# Binding a helical surface on a GST C-terminal domain

A site that mixes hydrocarbon, aromatic rings and charged groups poses a problem of solvation. A binder must cover the nonpolar surface without leaving polar groups stripped of water and unpaired. The mostly helical site studied here lay on a GST C-terminal domain-containing protein from Alphaproteobacteria, and the binder was a 70-residue helical minibinder.

Target sequence: MNNGVYRAGFATTQQAYEDAFDQLFDALDTLEARLGRSRYLLGDRVTEADWRLFTTLVRFDAVYHGHFKTNLHRIEDYPNLSNYVRDLYQVAGVAETVSLWHIKQHYYVSQRTINPTQIVPKGGEPDFARAHDRDHVTLRAAG

Starting binder: GDDDFFSEEYRFWLKIAQANAKAYLEHGDEGRELFEIILDLIKAFFAVLGSDEDFAELKEEVEEFIKENQ

Predicted starting complex, target first:
Amino acid sequence: MNNGVYRAGFATTQQAYEDAFDQLFDALDTLEARLGRSRYLLGDRVTEADWRLFTTLVRFDAVYHGHFKTNLHRIEDYPNLSNYVRDLYQVAGVAETVSLWHIKQHYYVSQRTINPTQIVPKGGEPDFARAHDRDHVTLRAAG
Amino acid sequence: GDDDFFSEEYRFWLKIAQANAKAYLEHGDEGRELFEIILDLIKAFFAVLGSDEDFAELKEEVEEFIKENQ
């Protein structure tokens, strides 16, 4: 049981947070570049890796950005990542599985240690249904 | 109420890591590179949550998963 990982005073926690913040956005920058060269993570066909990353990316702007203070960029600020999310969202049957309302309720209402007021932010909800440009990624990579 | 927040996040990220480990096993060097990027992302999320020990445990579970599926 590791409930004590909330360690030492804010100064120590602050440095650990800032290091993790930098590492997270370095990883997102790397994924952004990869998706500029490849429609999906492993090439031109979707795999389970894409669907698992998708579950994280759909939560990011609505929850992680505000709730976990990972606020340097939204996914919407990344051209390739944001279009990649919309591409996957628009696969038949997928939109029905995504509820930003339920996702935000789960995190902001249920996690009272992080959000004791239980206030759910009104914003942070991208329009996943708007057009994307992913059909042409292979042409861009070839050029 | 809900289950322990860290238990729910642990299981969520474990599933992500296992799917990417499977991609690693199926796609050689390119799969390995992706898997390492995803592990770095997961490590960063656990670090933001103050749970570096939970990431170490997750990594051990994923390594066992890889051995079992080779």
């Amino acid at each position: 049981m590791n409930n004590g990982v909330y360690r030492a005073g804010f100064a120590t926690t602050q440095q650990a947070y800032e290091d993790a913040f930098d590492q997270l956005f370095d990883a997102l920058d790397t994924l952004e570049a990869r998706l500029g060269r490849s429609r999906y993570l492993l090439g031109d066909r979707v795999t389970e890796a894409d669907w698992r990353l998708f579950t994280t990316l759909v939560r990011f702007d609505a929850v992680y950005h505000g709730h976990f203070k990972t606020n340097l960029h939204r996914i919407e600020d990344y051209p390739n990542l944001s279009n990649y999310v919309r591409d996957l969202y628009q696969v038949a049957g997928v939109a029905e599985t995504v509820s930003l309302w339920h996702i935000k309720q789960h995190y902001y209402v249920s996690q009272r240690t992080i959000n004791p007021t239980q206030i759910v932010p009104k914003g942070g909800e991208p329009d996943f249904a708007r057009a994307h440009d992913r059909d042409h990624v292979t042409l861009r990579a070839a050029g | 109420g809900d289950d322990d927040f860290f238990s729910e996040e642990y299981r969520f990220w474990l599933k992500i890591a296992q799917a990417n480990a499977k991609a690693y096993l199926e796609h050689g060097d390119e799969g390995r590179e992706l898997f390492e990027i995803i592990l770095d992302l997961i490590k960063a999320f656990f670090a933001v949550l103050g749970s570096d020990e939970d990431f170490a445990e997750l990594k051990e579970e994923v390594e066992e998963f890889i051995k079992e599926n080779q």

All structures and outcomes were computed rather than measured, with shifts in binding reflecting a model's assessment of each interface. Each variant was made from the best design so far, called the current lead.

1. The binder was modified through E30N and S51R, and its predicted affinity rose sharply. On binder helix 2, E30 had hydrogen-bonded to target R34 through its own backbone. N30 kept that bond and added side-chain bonds to target R34 and the backbone of target L42. Binder loop position 51 made no lasting contact before or after, so N30 seemed the likelier cause, although it was not tested alone. Both changes were carried forward.

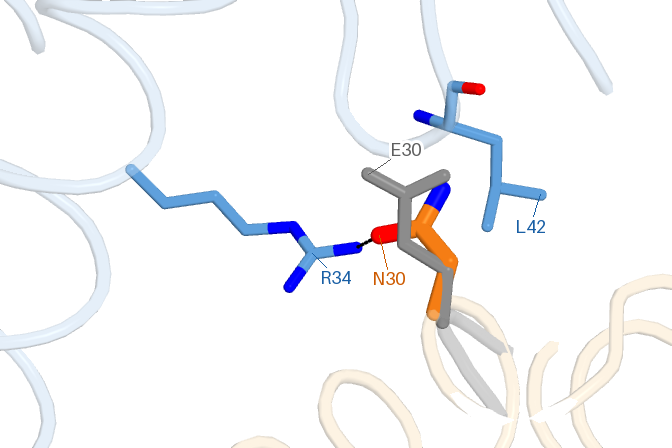
E30N beside target R34 and L42, with the old side chain gray, the new one orange and the target's residues blue. The close-ups each come from a single predicted structure, whose polar contacts are dashed; a bond that most other predictions lack is treated as absent in the text.

2. For I16Q, the prediction was better binding. On binder helix 1, isoleucine had rested against target R52. Glutamine preserved that contact and hydrogen-bonded to target T56 and the backbone of target L53, apparently satisfying polar groups that a hydrocarbon could not. This variant became the current lead.

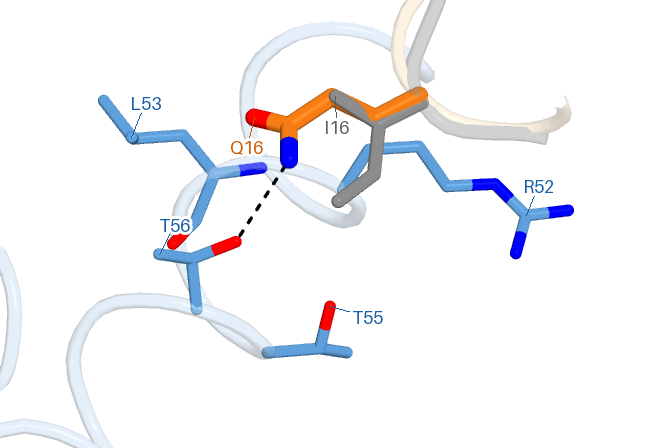
I16Q among target R52, L53, T55 and T56.

3. Predicted affinity after N20H, G31A, L41E and A44Y stood far below that of the current lead. Binder L41 had lain against target A27 and L28, and binder A44 against target Q23 and L24. The binder now adopted a different pose, with its E41 bonded to target T55, its H20 against target T97 and its Y44 grazing target N3. Added charge and bulk on a close-fitting face plausibly displaced it.

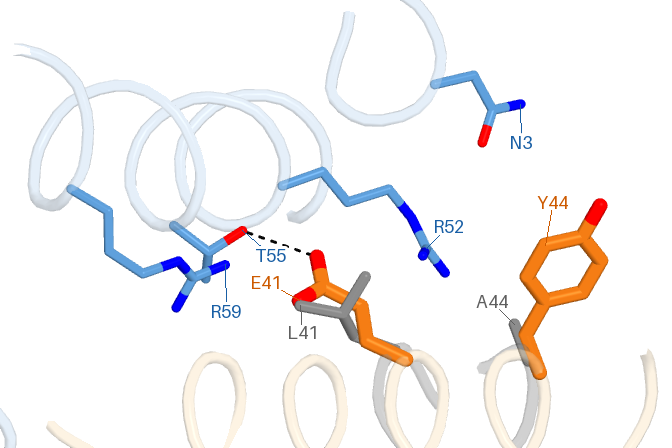
L41E and A44Y with target N3, R52, T55 and R59, the old binder laid onto the new pose.

4. With E8Q, L34Q, I38L and L49G, the binder's modelled affinity fell steeply. Binder E8 had hydrogen-bonded to target H106, while the three nonpolar residues had covered target L31, R34, L41, L42 and F68. The variant could not be placed reliably, so the loss of nonpolar packing remained only a likely explanation.

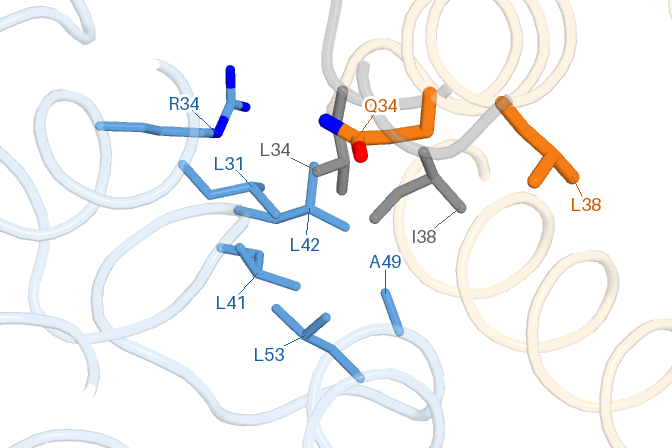
L34Q and I38L laid onto the earlier pose, with target L31, R34, L41, L42, A49 and L53.

5. For D2N, E9Y, H27N and E53Q, the computed verdict was much worse. Binder E9 had hydrogen-bonded to target Y107, whereas Y9 lay against target F68 in a shifted pose. Binder F5 and V48 also lost their respective contacts with target H106 and T70. Binder positions 2 and 27 kept their partners and 53 had none, which cast suspicion on E9Y without isolating it.

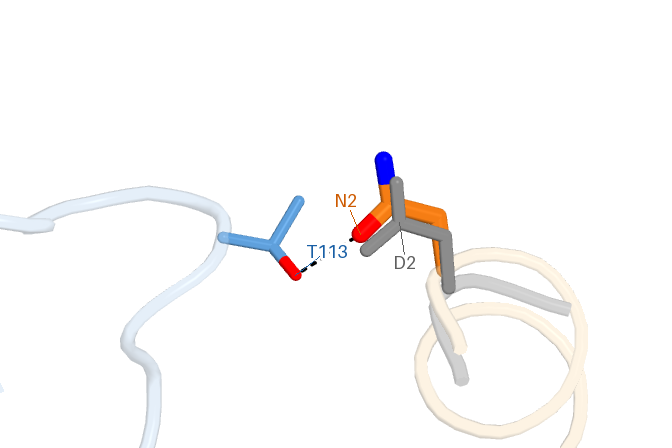
D2N beside target T113, the old binder laid onto the new pose.

6. Expected affinity after K15P stood about level with that of the current lead. Proline, like lysine, touched target R52. Binder F5 exchanged target H106 for F68, and binder E9 lost its packing against target Y107. Proline often strains a helix, but no net penalty appeared. The change was not kept.

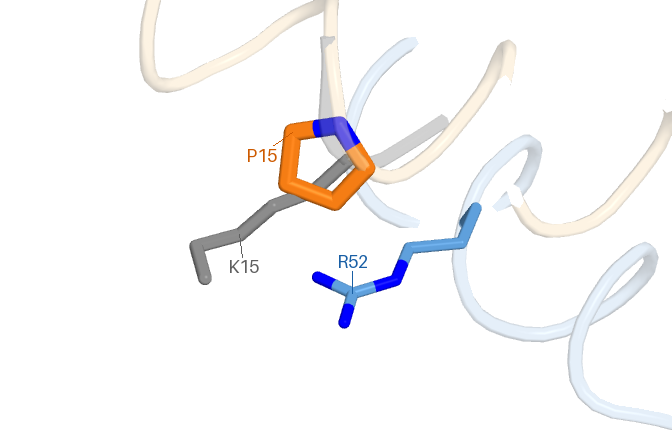
K15P beside target R52.

7. The change A19G was introduced, and predicted affinity dropped sharply. Alanine had fitted against target E48, whereas glycine only brushed target E48 and R52. Nearby contacts rearranged, and binder K15 left target R52. Removing the methyl group probably cost both local fit and helix stability.

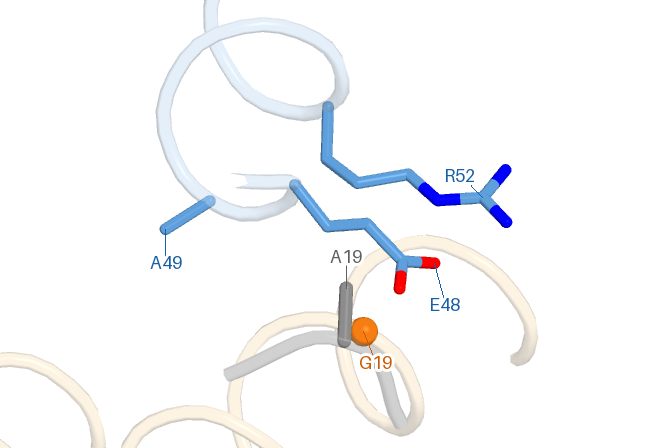
A19G near target E48, A49 and R52.

8. For N30M, the prediction was weaker binding. Methionine retained the backbone hydrogen bond to target R34 and leaned on target L42, but gave up asparagine's side-chain bond to that arginine. Polar pairing appeared to be worth more here than added nonpolar contact.

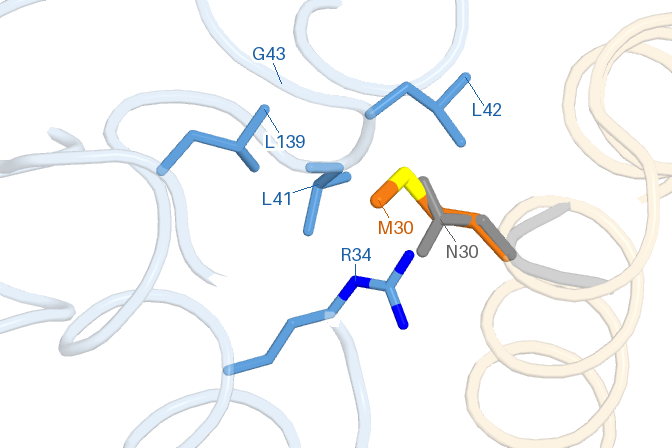
N30M with target R34, L41, L42, G43 and L139.

9. Computed affinity after N30D, D40K, V48L and L49M stood above that of the current lead. Binder D30 replaced the hydrogen bonds to target R34 with a salt bridge. Binder D40 had scarcely reached target A27, but K40 lay along target Q23, D26 and A27 and formed a salt bridge with the aspartate. Binder L48 added target Y17 to valine's contacts, and binder M49 stayed on target F68. Charge pairing and fuller packing may both have helped, and all four changes were carried forward.

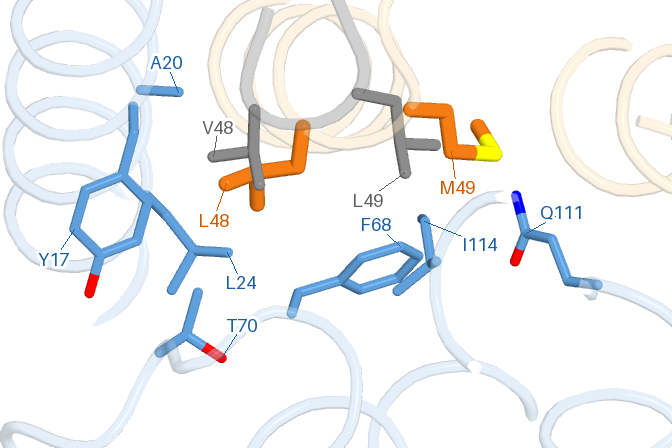
V48L and L49M with target Y17, A20, L24, F68, T70, Q111 and I114.

10. The binder was altered through L34Q and A44M, and its expected affinity fell greatly. Binder L34 had covered target R34, L41 and L42, and binder A44 had sat close to target A20, Q23 and L24. No dependable pose emerged. Polarity at the first position, crowding at the second, or both could have been responsible.

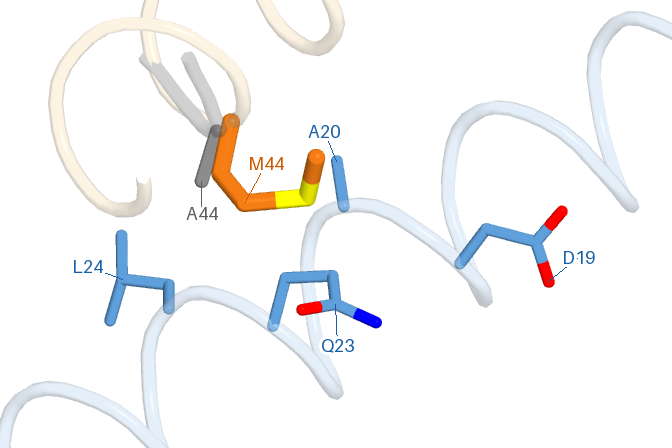
A44M laid onto the earlier pose, with target D19, A20, Q23 and L24.

11. For F5D, K15V, L34R and F45D, the modelled result was far worse. Binder F5 had contacted target H106, Y107, S110 and Q111, and binder F45 had nestled among target L24, T56, F60, Y64 and F68. The variant's placement was uncertain. Three nonpolar residues had become charged, presumably making their burial costly.

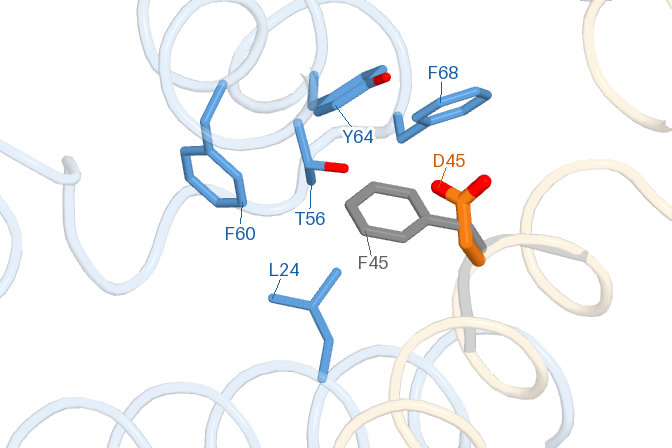
F45D laid onto the earlier pose, with target L24, T56, F60, Y64 and F68.

12. Predicted affinity after D2E and K43R stood roughly even with that of the current lead. Binder D2 had only skimmed target S110, while the longer E2 reached target Q111 and hydrogen-bonded to target T113. Binder R43 gained a glancing contact with target Q23, and binder K22 lost its salt bridge to target E48. Neither change was retained.

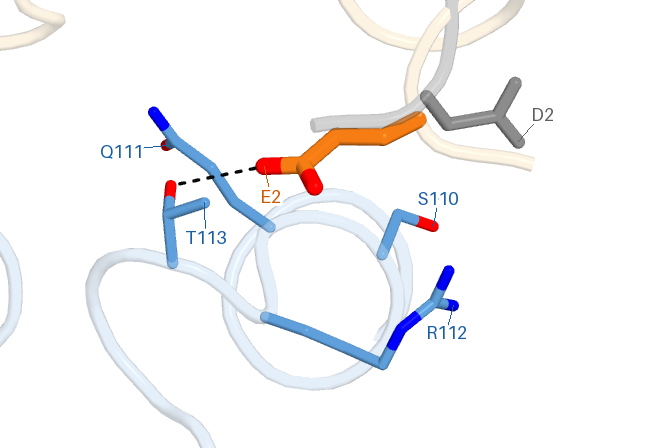
D2E beside target S110, Q111, R112 and T113.

13. The binder received D2E alone, and its computed affinity held steady. Glutamate again met target Q111 and bonded to target T113, this time to its backbone as well. Bonds from a loop near the chain's end may gain little over bonds to water. The current lead remained in place.

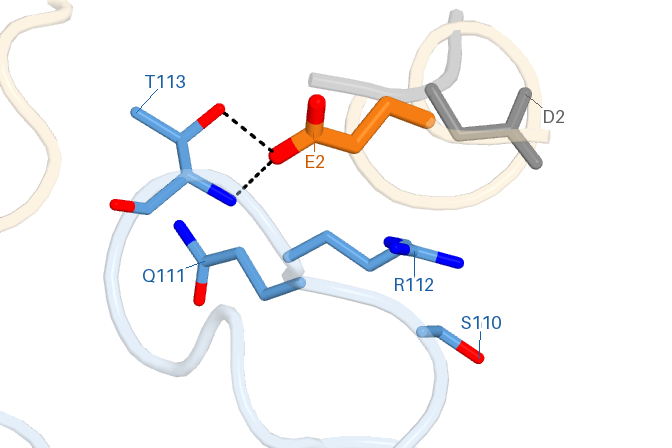
D2E as a single change, with target S110, Q111, R112 and T113.

14. For W13I, L41A, A44S and L48D, the prediction was much weaker binding. Binder W13 had covered target T56 and Y64, and binder L48 had lain among target Y17, A20, F68 and T70. The model found no convincing arrangement for the variant. Shrinking two large side chains and making two others polar probably eroded the nonpolar face.

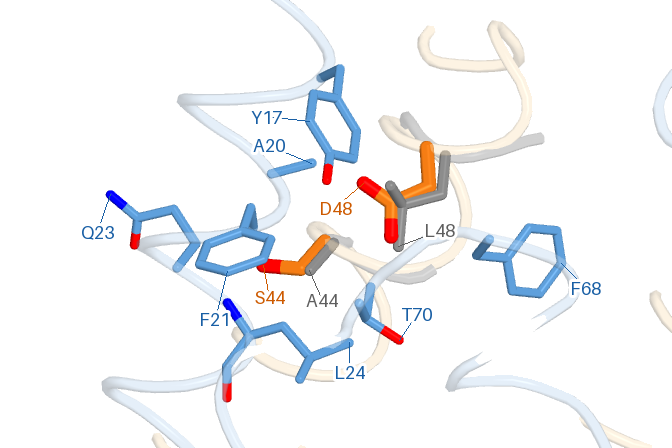
L48D and A44S laid onto the earlier pose, with target Y17, A20, F21, Q23, L24, F68 and T70.

15. Modelled affinity after F45R stood far beneath that of the current lead. Arginine hydrogen-bonded to target Y64 and still touched target F68, but lost phenylalanine's contacts with target L24, T56 and F60. Binder W13 and Q16 lost contacts too. The new bond seemed poor compensation for placing a charge in an aromatic pocket.

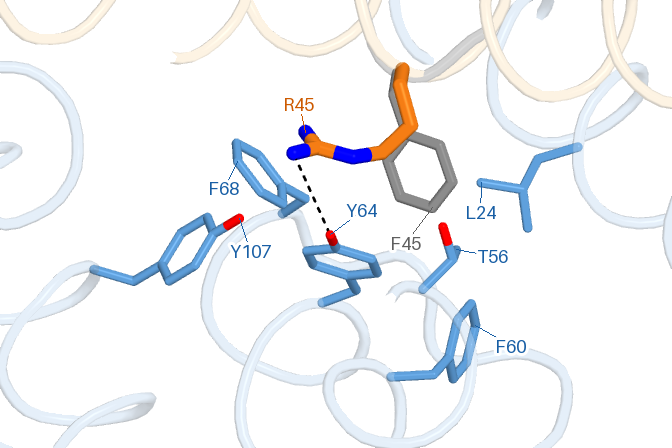
F45R among target L24, T56, F60, Y64, F68 and Y107.

16. With W13M, the binder's predicted affinity declined. Tryptophan had spanned target T56 and Y64, whereas methionine found no stable partner. Binder Q16 lost its bond to target L53 and binder F45 left target F60, suggesting that the broad indole also helped to seat its neighbours.

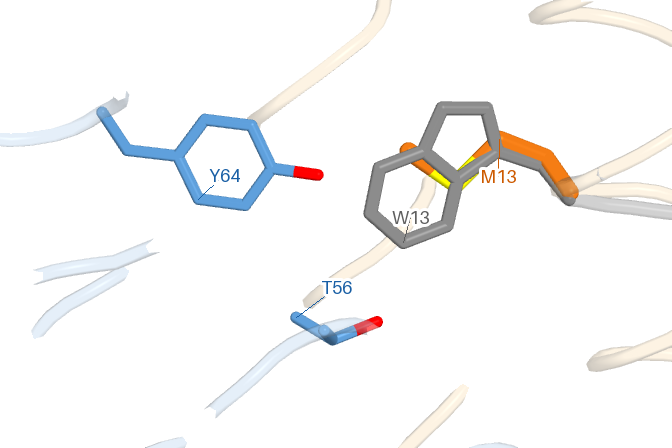
W13M beside target T56 and Y64.

17. For K15P, now made in the newer lead, the computed verdict was no real difference. Contact with target R52 again persisted. Binder E8 and E9 gained hydrogen bonds to target H106, while binder W13 lost target Y64, shifts that may have offset one another. Lysine was retained.

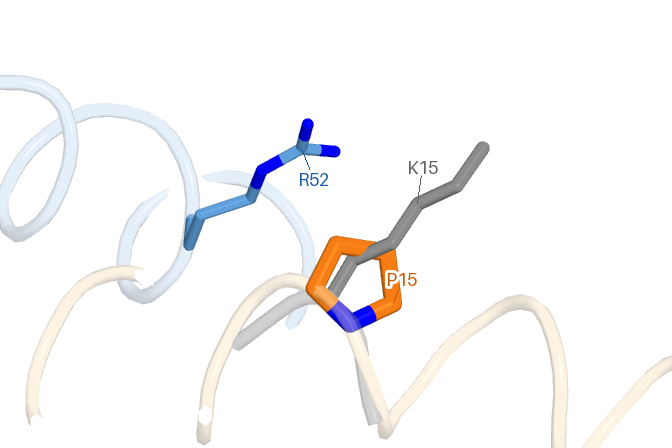
K15P next to target R52.

18. Expected affinity after N20S and F45W stood below that of the current lead. Serine lost asparagine's faint contact with target A49. Tryptophan stayed in the aromatic pocket but traded target T56 for T70, and binder Q16, I38 and L48 lost contacts. The larger ring may have disturbed the fit, although N20S could not be excluded as a cause.

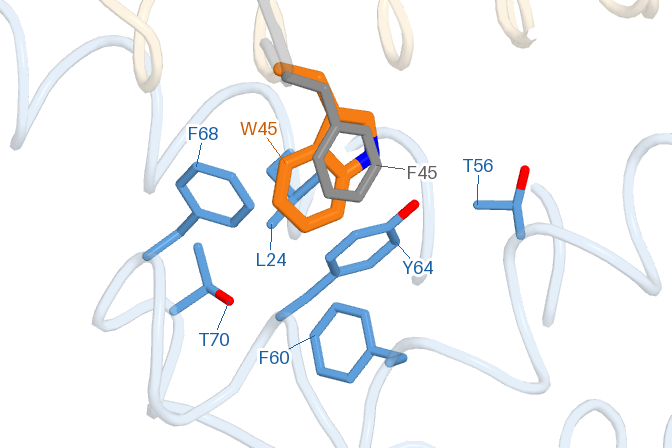
F45W among target L24, T56, F60, Y64, F68 and T70.

The best design was variant 9, predicted to bind far better than the starting binder, from which it differed by I16Q, E30D, D40K, V48L, L49M and S51R.

Final binder: GDDDFFSEEYRFWLKQAQANAKAYLEHGDDGRELFEIILKLIKAFFALMGRDEDFAELKEEVEEFIKENQ

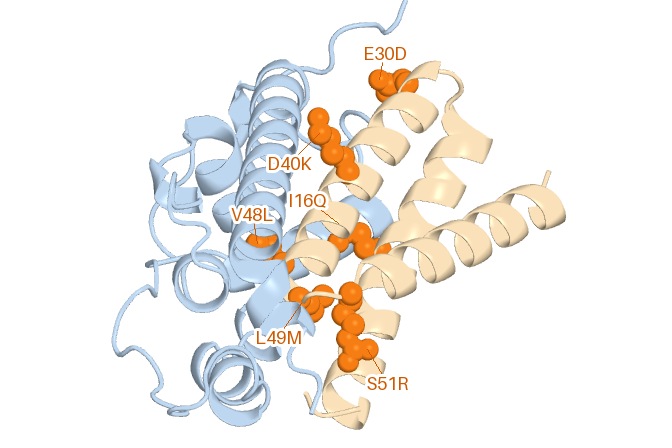
The final complex, with the target pale blue, the binder pale orange and the side chains that differ from the start as orange spheres.

The predictions favored a nonpolar face spread over two binder helices. Single changes gave the clearest support to binder F45 in the target's aromatic pocket, binder W13 over target T56 and Y64, and binder A19 against target E48. Grouped changes suggested, less directly, keeping an aromatic ring at binder position 5, leucines at 34, 41 and 48, and a small residue at 44.

Polar side chains were favored where the target offered a partner. These were glutamine at binder position 16 for target L53 and T56, a short asparagine or aspartate at 30 for target R34, and possibly lysine at 40 for target D26 and glutamate at 9 for target Y107. Binder positions 2 and 15 tolerated the single changes tried, without benefit. The predictions disfavored charge on the nonpolar face, glycine at binder position 19, methionine at 13 or 30, and probably extra bulk at 44 or 45.